# A nanobody against a Shewanella methyltransferase

The nanobody covered a patch of short helices and loops on its target, a class I SAM-dependent methyltransferase from Shewanella. This surface combined an acidic stretch with threonines, prolines and an arginine.

Target sequence: MTLPHSALLSRFETVLSNDSESCVLDLACGTGRNGRWFLQRGHRVSFLDIHTASLEAEFATNPNATIIRQDLESGEVNCLGSFDLVLVFNYLHRPLWPLIKQTVKPGGILVYQTFTWQQAKLGRPSNPAFLLEENELTTVFAGWHQLYYGEEVPEPITGNGAFKAGIICRKPME

Starting nanobody: DVQLVESGGGLVQPGGSLRLSCAASESILSIGLLAWYRQGPGEQRELVAVIFRYGYINYADSVKGRFTISRDNAKNMVYLLMSNLRPEDTAVYYCNRNPNGPWGQGTQVTVSS

In silico complex, binder last:
């Protein structure tokens, strides 16, 4: 059973998947649930994670998939390539902000969504190092063209979901 | 609404130093991250430095090693100490916590020989 892609991708499909020649990076991708959505739509996708066993099992024979095993937190990463679309979901390592920005081509798009500080009330994740502060995404990507910013909260009655913030933004042309 | 007021700008020679101040109308521990931005002549506003509620600090590459962001929780102040200033640091500097919200008037820094 594969994990579903983020609903944010399908909400913005016409913006995110309007050119199948666009090259996609699924950064810290885990099982690659989000990059898979783009592969299915004909894109070339690079899947990057420190743990790549599930990615190899599913994608190793796909000619449009590239699998990159990388420890993003080693302090030794200074280049990840250059992509038309970069996806970052459920991942936060603040020293990586400059590299993430560099990895998006001029005119390219970043989709970033992860847990906010309010999520600590639910117990997981609870470490502030993994939780966005209020306005963090808009602050970090100030100056990029913001296509979307939104916050999600758990459903009040069921408690389903999580506290998250998400941004879709376009890097200025050089 | 949290009010943020910038001050401390001025005219300085290359190689000089200035300390900018950002006075907050509420406890800075309760308002979360605070950031300094700058906008040079004809340029877009750019992030310079940010200090997070829990103390993490990040700088733009262009100012690393020369600028220091800090805070004084008792005085509700955030500072930007700028050292080894260059003409390209000339800009209006802004303190802000929400770039989608309103901006203050800023404080002008001019670095000129």
């Amino acid at each position: 059973m594969t994990l579903p892609h983020s609903a944010l991708l399908s909400r913005f499909e016409t913006v995110l998947s309007n050119d199948s020649e666009s090259c996609v990076l699924d950064l810290a991708c885990g099982t690659g649930r989000n990059g898979r959505w783009f592969l299915q739509r004909g894109h070339r996708v690079s899947f990057l994670d420190i743990h790549t066993a599930s990615l190899e099992a599913e994608f190793a024979t796909n000619p449009n998939a590239t699998i990159i095993r990388q420890d993003l937190e080693s302090g030794e990463v200074n280049c990840l390539g250059s992509f038309d679309l970069v996806l970052v979901f459920n991942y936060l390592h603040r020293p990586l902000w400059p590299l993430i920005k560099q990895t998006v081509k001029p005119g390219g798009i970043l989709v970033y969504q992860t847990f906010t500080w309010q999520q600590a009330k639910l117990g997981r994740p609870s470490n502030p190092a993994f939780l966005l502060e209020e306005n963090e995404l808009t602050t970090v990507f100030a100056g990029w063209h913001q296509l979307y910013y939104g916050e999600e909260v758990p459903e009040p009655i069921t408690g389903n979901g999580a506290f998250k913030a998400g941004i879709i933004c376009r890097k200025p042309m050089e | 609404d949290v009010q943020l007021v910038e001050s401390g700008g001025g005219l300085v020679q290359p190689g000089g130093s200035l300390r900018l101040s950002c006075a907050a109308s509420e406890s800075i521990l309760s308002i979360g991250l605070l950031a300094w931005y700058r906008q040079g002549p004809g340029e877009q506003r750019e992030l310079v430095a940010v200090i997070f509620r829990y103390g993490y600090i990040n700088y733009a590459d262009s100012v690393k090693g020369r600028f220091t962001i800090s805070r004084d929780n008792a005085k509700n102040m955030v500072y930007l100490l700028m050292s080894n200033l260059r003409p390209e640091d000339t800009a209006v500097y802004y303190c802000n916590r929400n770039p989608n919200g309103p901006w203050g008037q800023g404080t002008q820094v001019t670095v000129s020989s």

Residues are numbered sequentially along each chain, without an antibody numbering scheme. All structures and outcomes here were computed, and none was confirmed by experiment. Each variant was compared with the reference, the best design up to that point.

## CDR1 and CDR3 along the acidic stretch

Gly32Leu added a side chain in CDR1, where glycine had only brushed the target's Glu133. The model judged this variant far less likely to bind and could not place it with confidence. There may have been little room, or the loop may have needed glycine's flexibility.

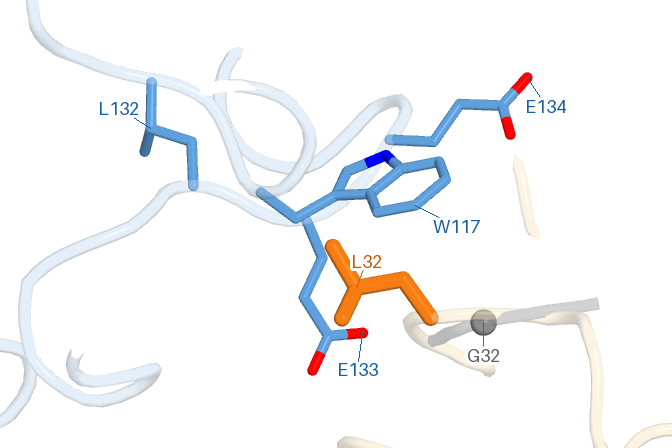
Gly32Leu overlaid on the reference pose near target Glu133 and Glu134, with the old residue gray, the new orange and the target blue. In every panel, a dashed line is a polar contact in that particular model; the description keeps to bonds found in a majority of the models.

Asn98Ser shortened a CDR3 residue that rested against the target's Asn135. Predicted binding hardly moved. Serine only grazed Asn135, and the binder's Asn100 lost its hydrogen bond to target Gln146, while its Tyr56 gained one to the backbone of target Arg94. These changes may have offset each other.

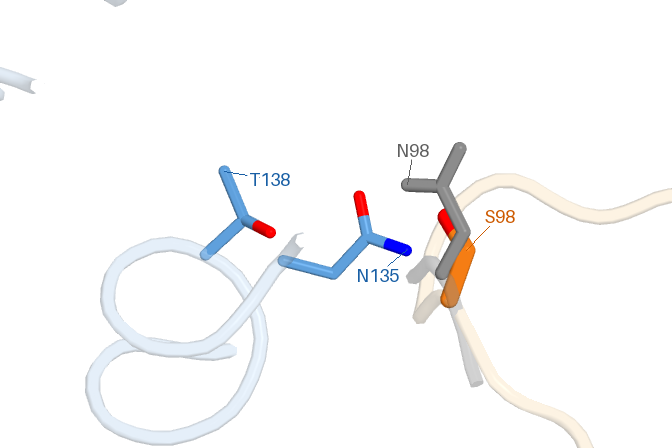
Asn98Ser beside target Asn135 and Thr138.

Asn98His put a ring in place of the same amide against Asn135. It was predicted to diminish binding, and no reliable pose emerged. Histidine was perhaps too bulky here.

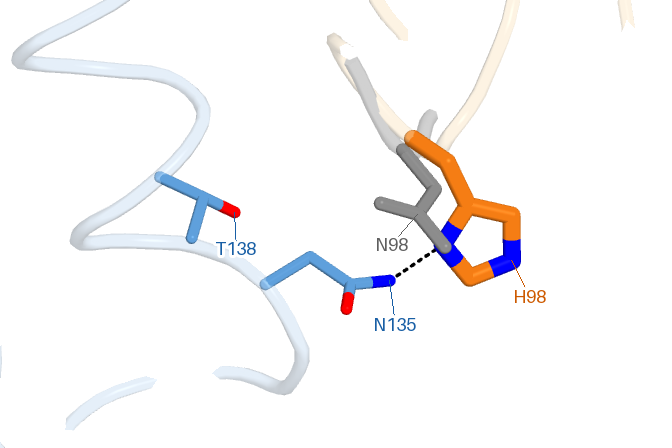
Asn98His with target Asn135 and Thr138.

Gly32Gln offered a polar side chain at the glycine bordering Glu133. By the model, binding became much less likely, and the placement was uncertain. Since leucine and glutamine fared alike, size or backbone shape probably mattered more than polarity.

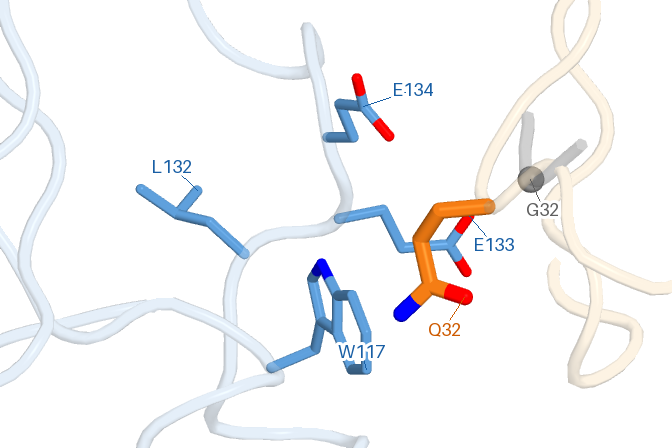
Gly32Gln overlaid on the reference pose near target Glu133 and Glu134.

Ala35Ile enlarged a CDR1 residue in faint contact with the target's Thr139. The prediction was sharply diminished binding, with no dependable pose. Branched isoleucine may have crowded the threonine or the nanobody's own neighboring residues.

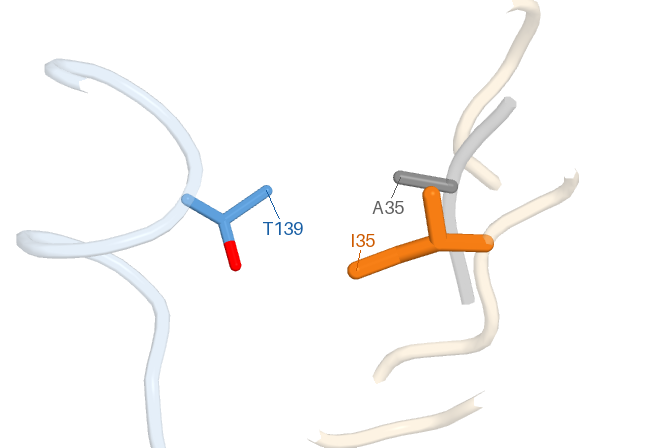
Ala35Ile next to target Thr139.

## CDR2 and the neighboring loops

Arg53Tyr changed a CDR2 residue whose backbone hydrogen-bonded to the target's Glu133. The variant was far less likely to bind, by the model, which found no convincing arrangement. Tyrosine could in principle make the same backbone bond, so its rigid ring may have been hard to accommodate.

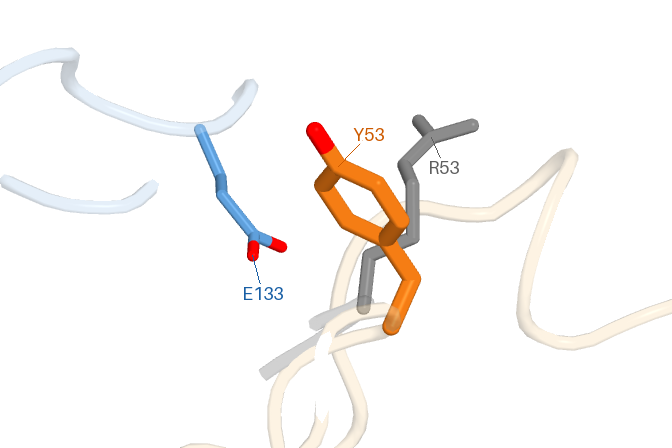
Arg53Tyr overlaid on the reference pose at target Glu133.

Asn58Ile replaced a polar CDR2 residue that lay just within reach of the target's Arg94 and Trp97. It was predicted to boost binding, and the variant became the reference. Isoleucine kept only a light contact with Trp97, so the contacts explained little. A hydrophobic side chain may have suited the tryptophan, or isoleucine may have steadied the nanobody's strand.

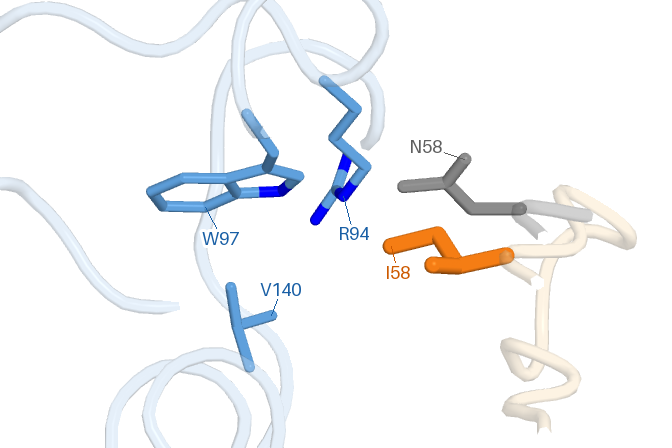
Asn58Ile among target Arg94, Trp97 and Val140.

Leu33Arg introduced a charge in CDR1, where leucine lay against the target's Glu136 and Thr139 and its backbone hydrogen-bonded to Glu133. Modelled binding fell steeply, leaving no trustworthy pose. Despite the nearby glutamates, this spot seemed to suit compact nonpolar packing better than a long, charged side chain.

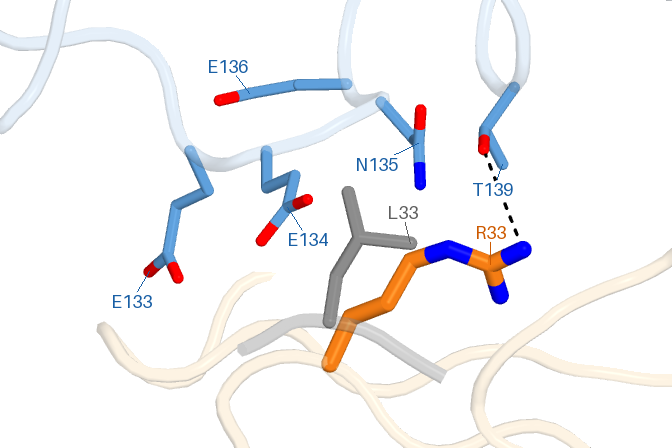
Leu33Arg with target Glu133, Glu136 and Thr139.

Asn98Leu made the CDR3 residue facing Asn135 hydrophobic. The model rated binding much less likely and settled on no clear pose. Leucine is only a little larger than asparagine, so lost polarity may have counted alongside shape.

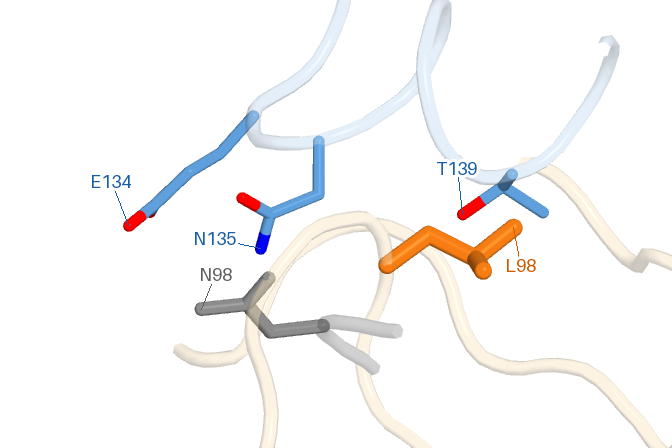
Asn98Leu overlaid on the reference pose near target Glu134, Asn135 and Thr139.

Phe52Leu removed a CDR2 ring that sat against the target's Arg94, Glu133 and Glu136. This variant was more likely to bind, by the model, and became the reference, carrying Asn58Ile with it. Leucine kept all three contacts, although the binder's Leu33 lost its backbone hydrogen bond to Glu133. The smaller side chain may have fitted more comfortably, but the contacts alone did not account for the gain.

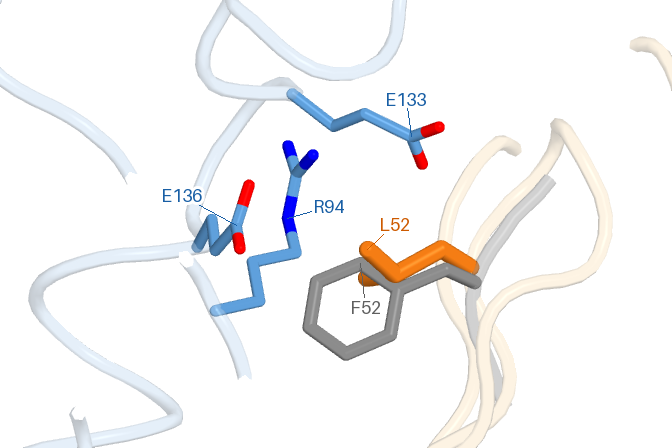
Phe52Leu between target Arg94, Glu133 and Glu136.

## The outer part of CDR1, and CDR3

Leu29Ser altered a CDR1 residue with no lasting contact with the target. Binding was predicted to stay about the same, and the reference was kept. Serine made no steady contact either, which suggested a position outside the interface.

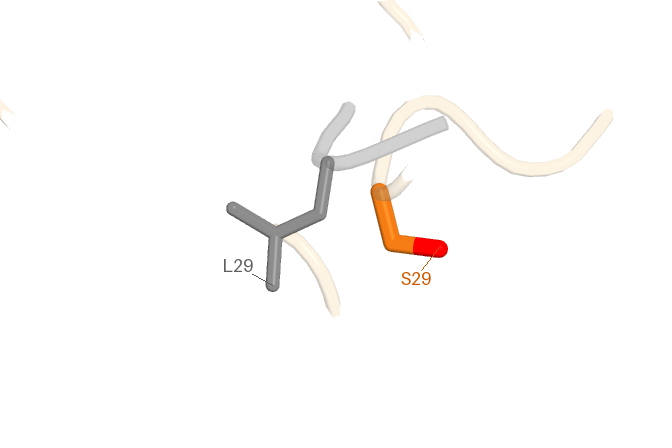
Leu29Ser, with no target residue close enough to be drawn.

Arg97Asn replaced the CDR3 arginine that formed a salt bridge with the target's Glu134 and a backbone hydrogen bond to Asn135. The model found binding about as likely as before, so arginine stayed. The salt bridge disappeared while the backbone bond survived. The charge pair apparently added little, as often happens when water competes for both partners.

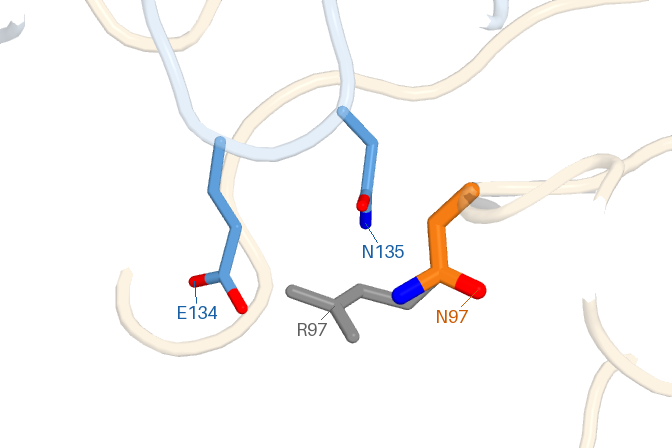
Arg97Asn beside target Glu134 and Asn135.

Asn98Gly removed the side chain resting on Asn135 altogether. Predicted binding was essentially unchanged, and the mutation was not kept. Glycine skimmed target Thr139, the binder's Leu33 now met Asn135, and its Asn100 lost the bond to Gln146. Position 98 thus seemed to accept small or compact polar residues, but not a ring or a hydrophobic branch.

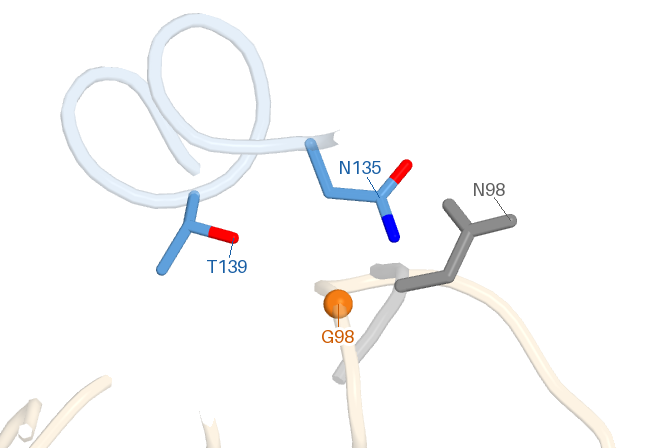
Asn98Gly near target Asn135 and Thr139.

## CDR2 around Glu133

Arg53Leu removed the charge from the residue whose backbone bonded to Glu133. It made no appreciable difference to modelled binding, and the reference stood. Leucine preserved the backbone bond, suggesting that tyrosine's earlier penalty came from its ring rather than from the missing charge.

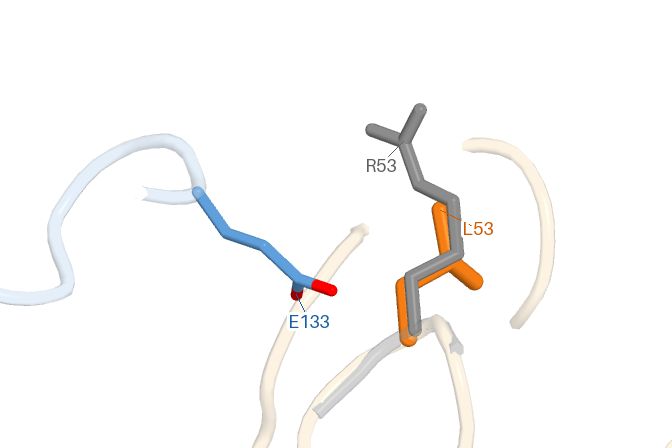
Arg53Leu at target Glu133.

Leu52Lys placed a positive charge where leucine nestled against Arg94, Glu133 and Glu136. It was predicted to diminish binding severely, and the complex could not be modelled confidently. Repulsion from Arg94, or the cost of burying a charge, may have outweighed any attraction to the glutamates.

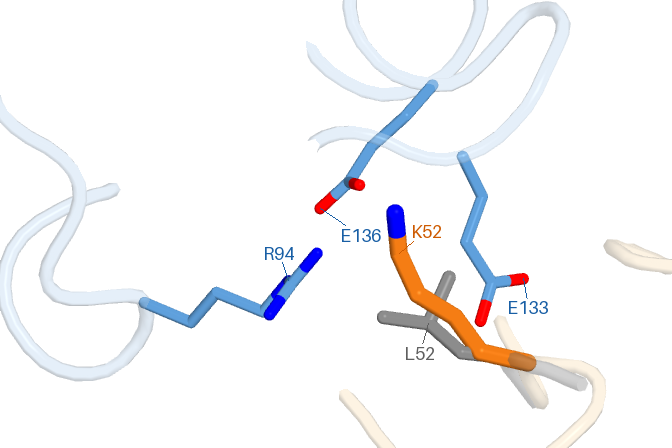
Leu52Lys overlaid on the reference pose among target Arg94, Glu133 and Glu136.

Tyr54Leu replaced a tyrosine that hydrogen-bonded to the target's Arg94, lay against Arg94, Pro128 and Ala129, and bonded to Glu133 through its backbone. The variant was about equally likely to bind, by the model, so tyrosine remained. Leucine held only the Pro128 contact and the backbone bond, which suggested that the ring's other interactions were dispensable.

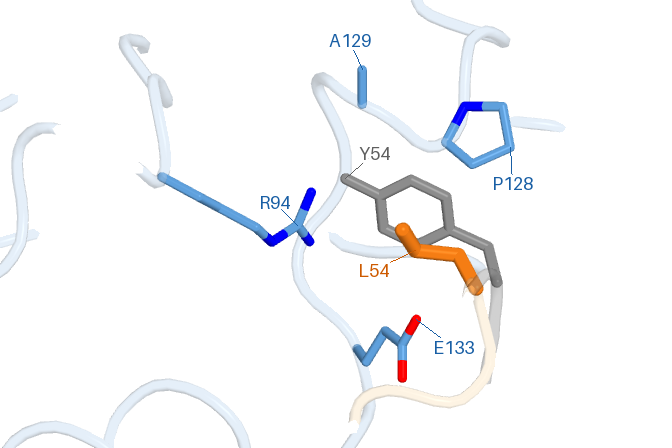
Tyr54Leu with target Arg94, Pro128, Ala129 and Glu133.

## The whole interface

The best design carried Phe52Leu + Asn58Ile. It was far more likely to bind than the starting nanobody, by the model, and its interface was confidently predicted.

Final nanobody: DVQLVESGGGLVQPGGSLRLSCAASESILSIGLLAWYRQGPGEQRELVAVILRYGYIIYADSVKGRFTISRDNAKNMVYLLMSNLRPEDTAVYYCNRNPNGPWGQGTQVTVSS

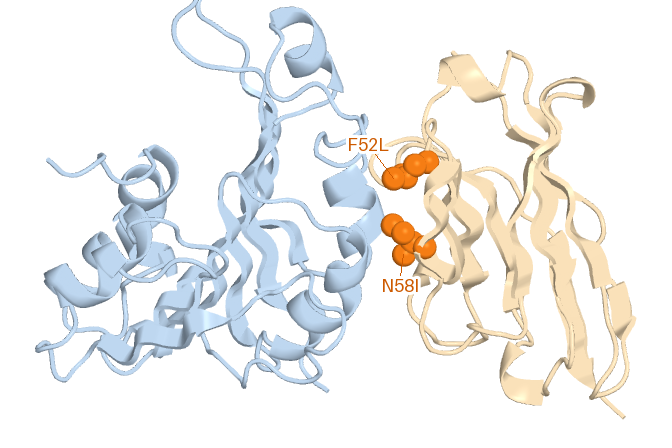
The final complex, with the target pale blue, the binder pale orange and the side chains that differ from the start as orange spheres.

The predictions favored compact hydrophobic side chains on the binder: Leu52 against target Arg94, Glu133 and Glu136, Leu33 against Glu136 and Thr139, and Ile58, which in the final model packed against Trp97. The binder's Leu47, Val50 and Pro99 also gathered around Thr139, while its Tyr56 covered Arg94 and Pro95, though these four were never varied.

Backbone hydrogen bonds ran from binder positions 53 and 54 to target Glu133, and from 97 to Asn135. Leucine served about as well at 53 or 54, as did asparagine at 97.

The predictions also favored keeping Gly32 and Ala35 small, and asparagine, serine or glycine at 98. They argued against tyrosine at 53, histidine or leucine at 98, and arginine at 33 or lysine at 52, however inviting the nearby glutamates looked.